Designing a minibinder against a YfiR family protein from Roseateles

Target sequence: MSSGRFSISSCRRILLLACCLCSPALAGDEAARALVQADSGLGTPALVGAILGYTAWPGSSRTLTLCVSRGAAEAGAILAQLEGLKLRWPMQGRSIEADTPPPGGCDAVYFEGWDTQAQRQALHGLAGRPVLSIGRGAEFCSDGGLFCLAPGAGGLRFEVNLDAVSRSGLRVHPQVLRLARPRAAGVS

Starting binder: MSSTLRAERYRDEDDPDIIFYYIYDEDGNPIRAFAVYEDDDDPLIFIYDGVKYEVTKEGYIRAIN

All structures and binding effects here come from computation, not from measurement.

The first round makes Ile31Leu + Tyr37Phe + Ile45Val + Phe46Met in the starting binder, our template. Ile31 pairs its backbone with the target's Leu162 and Asp163, Tyr37 hydrogen-bonds to the target's Arg181 backbone and lies against Arg183, and the other two only graze the target. The set is predicted to be very harmful. No reliable binding pose emerges. Losing the tyrosine hydroxyl may matter, but four simultaneous mutations leave the cause open.

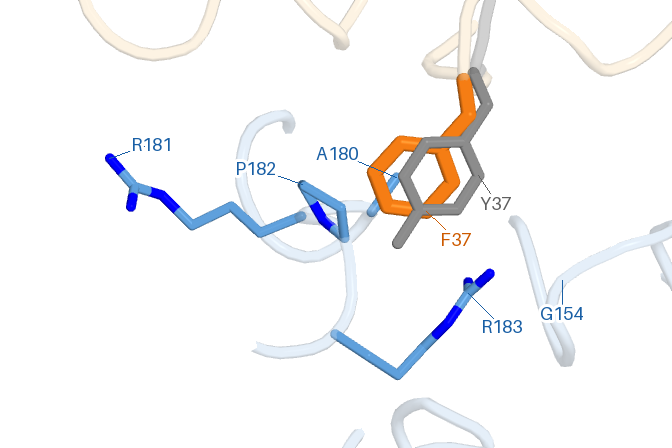
Tyr37Phe overlaid on the template's pose near target Arg181 and Arg183, with the old side chain gray, the new one orange and target residues blue. The close-ups each come from a single predicted structure, whose polar contacts are dashed; the description keeps to bonds found in a majority of the models.

Next comes Tyr22Met + Asp41Ile + Pro43Thr + Glu54Arg. Tyr22 rests on the target's Leu177, the backbone of loop residue Pro43 hydrogen-bonds to its Arg157, and the others make no lasting contact. This combination is predicted to be harmful. Met22 moves to target Leu162, Thr43 only brushes Arg157, and the binder's Asp40 loses its salt bridge to that arginine. The proline may have helped hold the loop in shape.

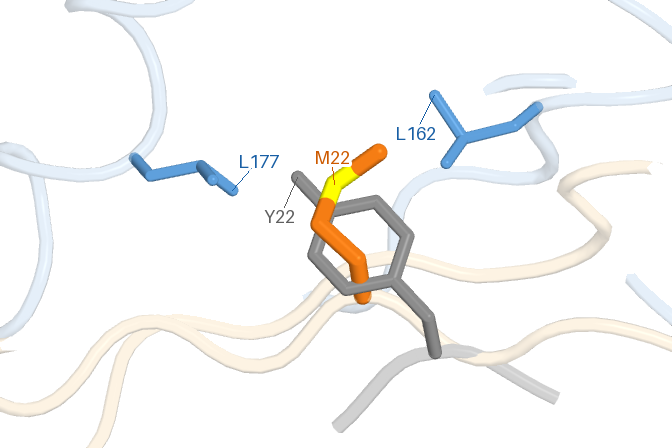
Tyr22Met with target Leu162 and Leu177.

Round three tries Tyr22Phe + Tyr37Thr + Phe46Lys + Ile47His. Besides revisiting both tyrosines and the peripheral Phe46, it replaces Ile47, which sits against the target's Ala138, Glu139 and Ser142. The predicted effect is severely harmful. The model cannot place this binder with confidence; putting polar groups at two hydrophobic positions of one strand could disturb either fold or interface.

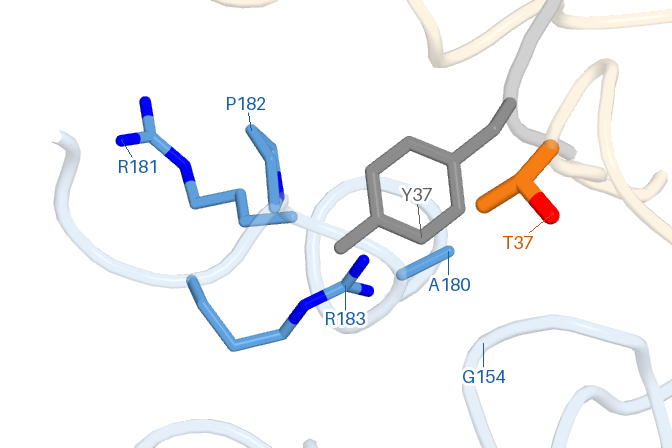
Tyr37Thr overlaid on the template's pose near target Arg181, Pro182 and Arg183.

Pro30Met stands alone in round four. The proline sits in a loop just before the binder's third strand and touches the target's Leu162. Even by itself, the mutation is predicted to be very harmful. No dependable pose remains, perhaps because a long, flexible side chain fits poorly where the strands begin to pair.

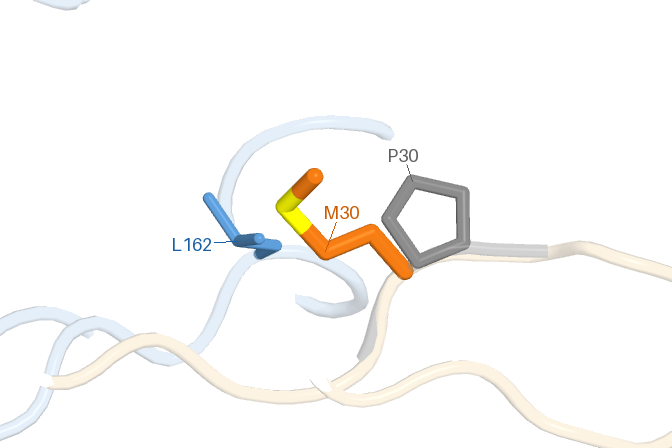
Pro30Met overlaid on the template's pose beside target Leu162.

Arg32Leu + Ala33Met + Val36Trp alters the third strand itself. Arg32 forms a salt bridge with the target's Glu159 and a hydrogen bond with Asn161. Ala33 pairs its backbone with target Val160 and nestles against Leu162 and Leu177, while Val36 touches Arg157. Together they are predicted to be highly harmful. Docking becomes uncertain, plausibly because leucine cannot replace arginine's polar bonds and the larger side chains crowd the strand.

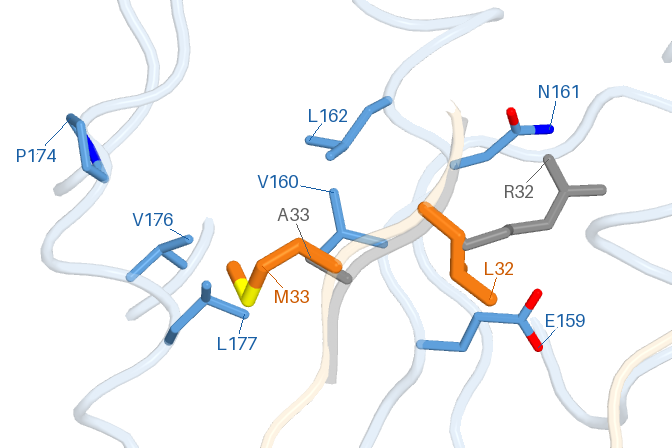
Arg32Leu and Ala33Met overlaid on the template's pose near target Glu159, Asn161, Leu162 and Leu177.

Round six brings Ile31Val + Tyr37Phe + Ile45Leu + Tyr48Leu. Ile31 and Tyr37 hold the contacts seen in round one, while Ile45 and Tyr48 merely skim the target. The prediction is strongly harmful. Again there is no trustworthy pose. Both rounds alter positions 31, 37 and 45, so this one cannot separate their effects.

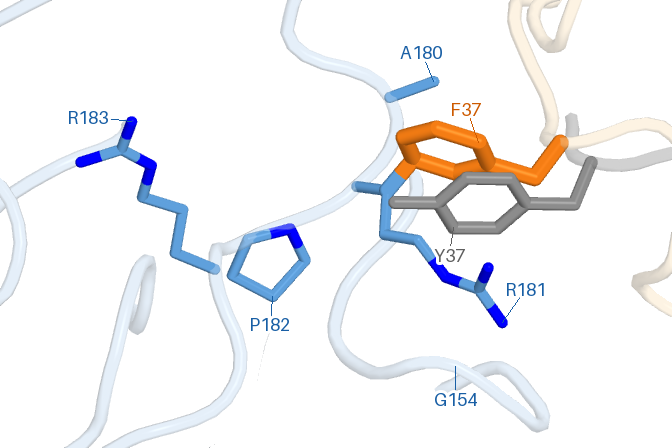
Tyr37Phe with target Arg181, Pro182 and Arg183.

Ala35Phe follows, enlarging a third-strand residue that touches the target's Leu177. It is predicted to be harmful. The ring reaches target Leu156, Phe158 and Arg178 as well as Leu177, so the added contacts do not explain the result. The space may simply suit a methyl group better.

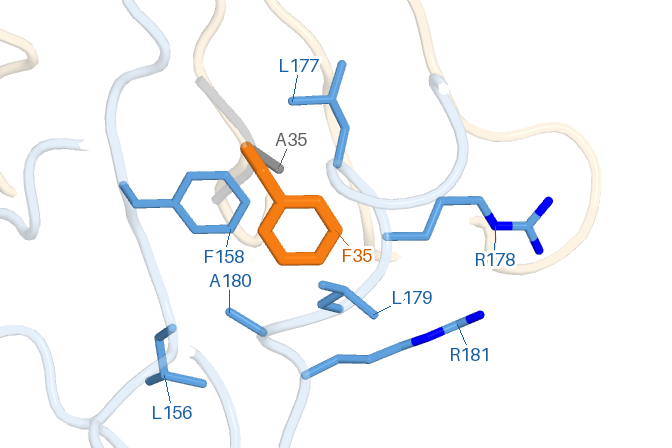
Ala35Phe among target Leu156, Phe158, Leu177 and Arg178.

In round eight the mutations are Phe20Asp + Ile31Gly + Phe34Tyr. Phe20 covers the target's Leu177 and Arg178, Ile31 belongs to the paired strand, and Phe34 leans on target Glu159. They are predicted to be very harmful as a group. No convincing complex forms. A charge beside leucine is usually costly, and glycine tends to loosen a strand, so either could contribute.

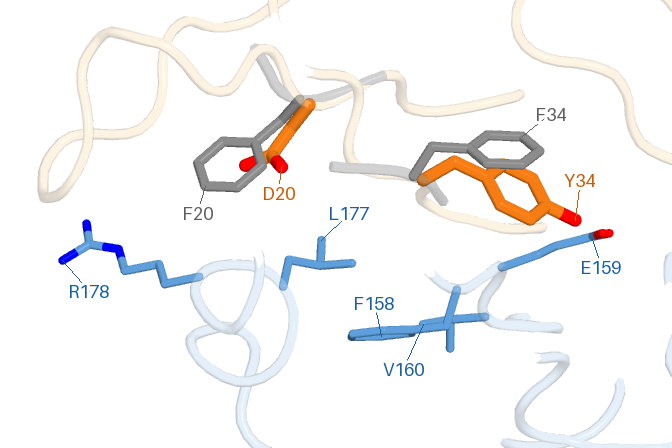
Phe20Asp and Phe34Tyr overlaid on the template's pose near target Glu159, Leu177 and Arg178.

Then comes Ile18Trp + Ala33Arg + Ala35Tyr + Tyr37Phe. Ile18 and Tyr37 both touch the target's Arg181, and the two alanines face its Leu177. A severely harmful effect is predicted. The binder finds no settled position, and the likeliest reading is too much bulk where the alanines allowed a close approach.

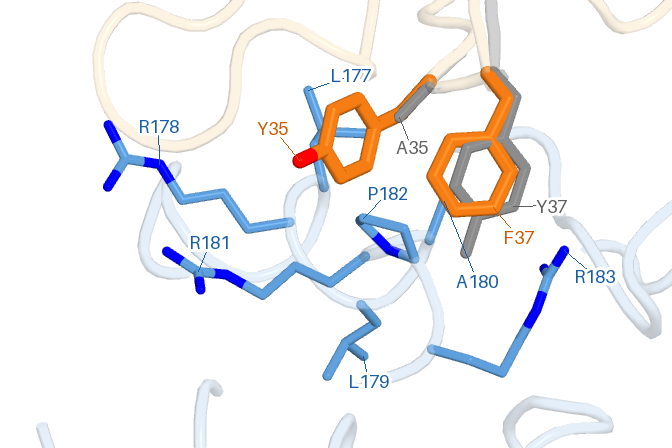
Ala35Tyr and Tyr37Phe overlaid on the template's pose near target Leu177 and Arg181.

Round ten tests Arg32Gln + Ala35Gly + Asp40Ser + Leu44Glu. Arg32 and Asp40 form salt bridges with the target's Glu159 and Arg157 respectively, Ala35 meets Leu177, and Leu44 grazes Arg157. This set is predicted to be highly harmful. Its pose is unresolved, possibly because it removes both charged partners along with the alanine's hydrophobic contact.

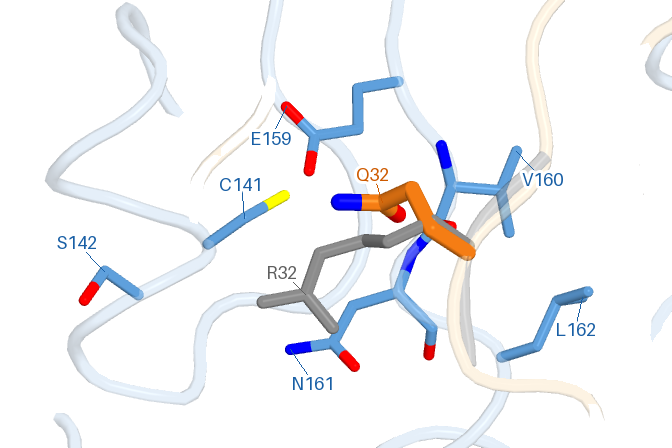
Arg32Gln overlaid on the template's pose near target Glu159 and Asn161.

Asp15Ala + Phe20Leu + Arg32Lys is next. Asp15 has no regular partner, Phe20 lies on the target's Leu177 and Arg178, and Arg32 bonds to its Glu159 and Asn161. The result is predicted to be very harmful. No reliable pose survives. Lysine keeps the charge but lacks arginine's branched array of hydrogen-bond donors, though the smaller side chain at 20 could equally be responsible.

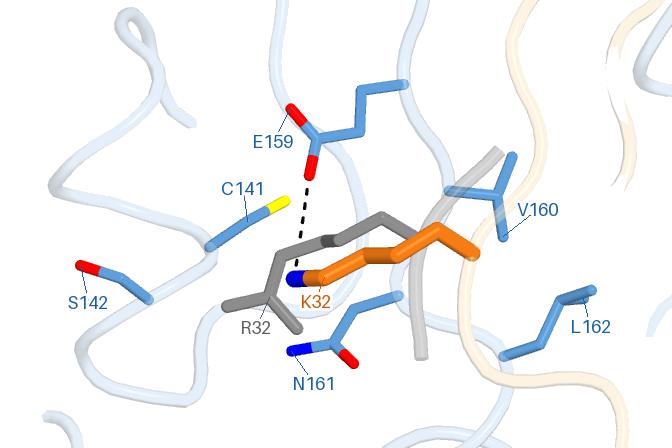
Arg32Lys with target Glu159 and Asn161.

Round twelve introduces Ser3Gln + Val36Thr + Asp41Pro + Asp42Glu. Val36 touches the target's Arg157, Asp42 skims that arginine and the stretch from Pro151 to Ala153, and the other two have no steady partner. The combination is predicted to be helpful, and it becomes the template. Thr36 now hydrogen-bonds to Arg157, as does the backbone of Glu42, which also rests on target Gly152. Pro41 brushes Ala153, Gln3 stays free, and the binder's Arg32 gains a hydrogen bond to the target's Cys141 backbone. Threonine adds a hydroxyl to valine's shape and proline may steady the loop, but no mutation can be credited alone.

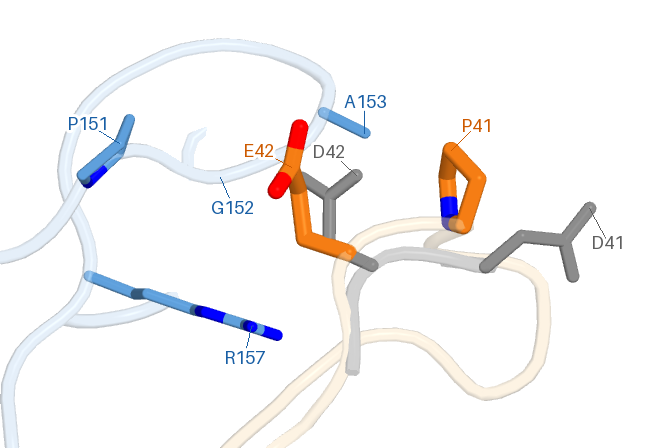
Asp41Pro and Asp42Glu near target Gly152, Ala153 and Arg157, with the old binder overlaid on the new pose.

On this template comes Asp15Met + Asp39Gly + Asp40Gly + Ile45Thr. Asp39 forms a salt bridge with the target's Arg183, and Asp40 forms one with Arg157 while hydrogen-bonding to the Ala153 backbone. Asp15 and Ile45 contribute little contact. The mutations are predicted to be strongly harmful. The binder shifts, both glycines lose touch with the target, and Thr36 gives up its hydrogen bond. Met15 reaches target Arg178 and Arg181, and the Thr45 backbone bonds to Arg157, but these apparently cannot offset a floppier loop stripped of two charges.

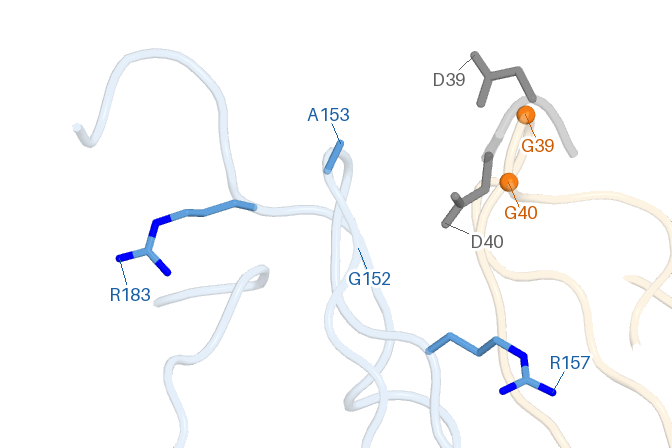
Asp39Gly and Asp40Gly with target Ala153, Arg157 and Arg183.

Round fourteen is Ile18Leu, at a second-strand position touching the target's Arg181. This swap is predicted to be helpful and is carried forward. Leu18 lies against target Arg178 instead, and as the pose adjusts, Thr36 settles against Arg157. Meanwhile Ile31 loses its contacts with target Asp163, and Asp39 its salt bridge. Leucine's branching may better fit the aliphatic stem of Arg178, though the mixed contacts leave that uncertain.

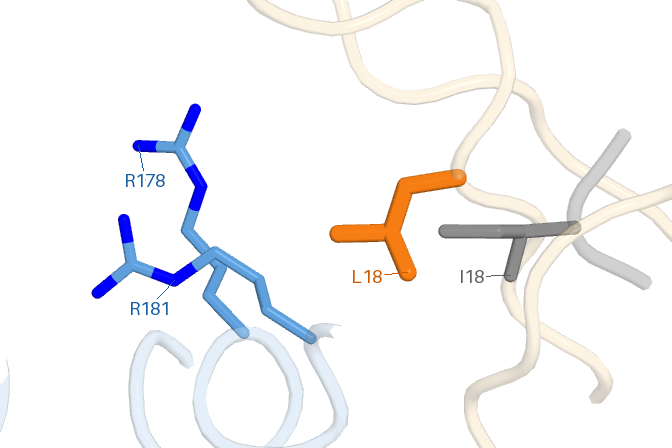
Ile18Leu with target Arg178 and Arg181.

Glu8Lys + Tyr10Glu + Pro30Ala + Glu42Asp follows. The first two sit off the interface, Pro30 touches the target's Leu162, and Glu42 meets its Gly152 and Arg157. The set is predicted to be harmless but no real gain, so the template stays. Ala30 keeps the leucine contact, suggesting that small size matters more here than proline's ring. In a shifted pose, Asp42 takes over Asp40's bond to the target's Ala153 backbone and Ile31 pairs with Asp163 again, while Thr36 leaves Arg157. These trades may cancel out.

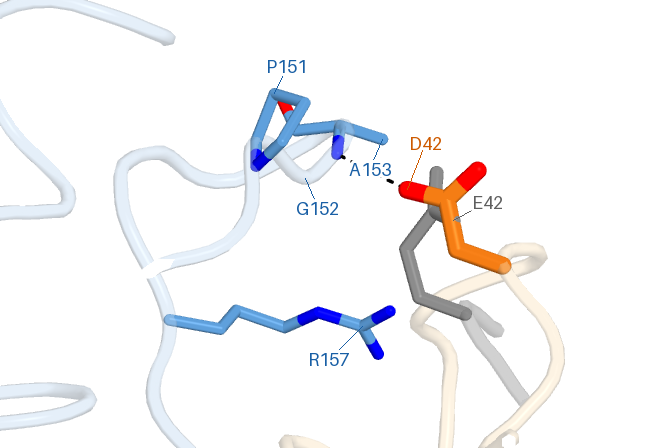
Glu42Asp with target Gly152, Ala153 and Arg157.

Round sixteen makes Tyr10Met + Arg11Leu + Tyr22Gly. Of these, only Tyr22 has a steady contact, with the target's Leu177. The predicted outcome is harmful. None of the new residues holds on to the target, and the binder moves so that Thr36 no longer rests against Arg157. Uncovering Leu177 is a plausible cause, and would fit round two, where methionine also left it.

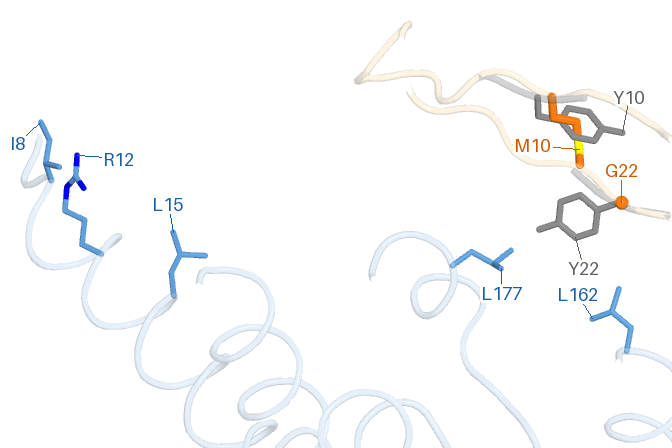
Tyr22Gly and Tyr10Met, with target residues including Leu162 and Leu177.

Round seventeen tries Tyr10Gln + Tyr37Pro + Glu42Val. Tyr10 is off the interface, Tyr37 now lies against the target's Arg181 and Pro182, and Glu42 touches Gly152 and bonds through its backbone to Arg157. The trio is predicted to be helpful and is kept. The pose shifts, Gln10 remains free, and Pro37 touches Pro182. Val42 retains the backbone bond while fitting against Gly152, Ala153 and Arg157, which may account for the gain. Evidently tyrosine is dispensable at 37, at least in this template.

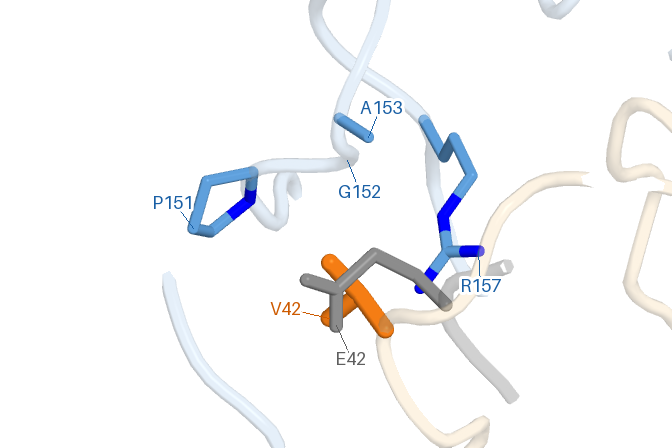
Glu42Val with target Gly152, Ala153 and Arg157.

That last variant is the best overall, predicted to bind far better than the start and with a confidently modelled interface. It carries Ser3Gln + Tyr10Gln + Ile18Leu + Val36Thr + Tyr37Pro + Asp41Pro + Asp42Val.

Final binder: MSQTLRAERQRDEDDPDLIFYYIYDEDGNPIRAFATPEDDPVPLIFIYDGVKYEVTKEGYIRAIN

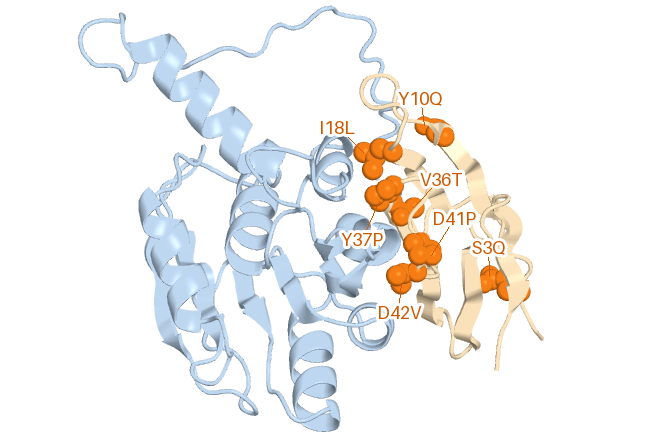
The final complex, with the target pale blue, the binder pale orange and side chains that differ from the start as orange spheres.

For this target, the predictions favor a binder strand that pairs through positions 31 and 33 with the target's Leu162 and Val160, with arginine at 32 for Glu159 and Asn161. They favor compact residues at 30, 33 and 35, and aromatics at 20 and 22 over target Leu177. Leu18 suits target Arg178, alongside the untested salt bridges from Asp12 and Asp14, and Ile47 stays against the helix bearing Ala138. Around target Arg157, they favor a hydroxyl at 36, a carboxylate at 40, and a proline-rich loop with valine at 42 that offers backbone hydrogen bonds. They disfavor a long side chain at 30 and a large ring at 35. On the weaker evidence of combined mutations, they also disfavor bulk at 33, glycine at contact positions, and giving up Arg32 or Asp40.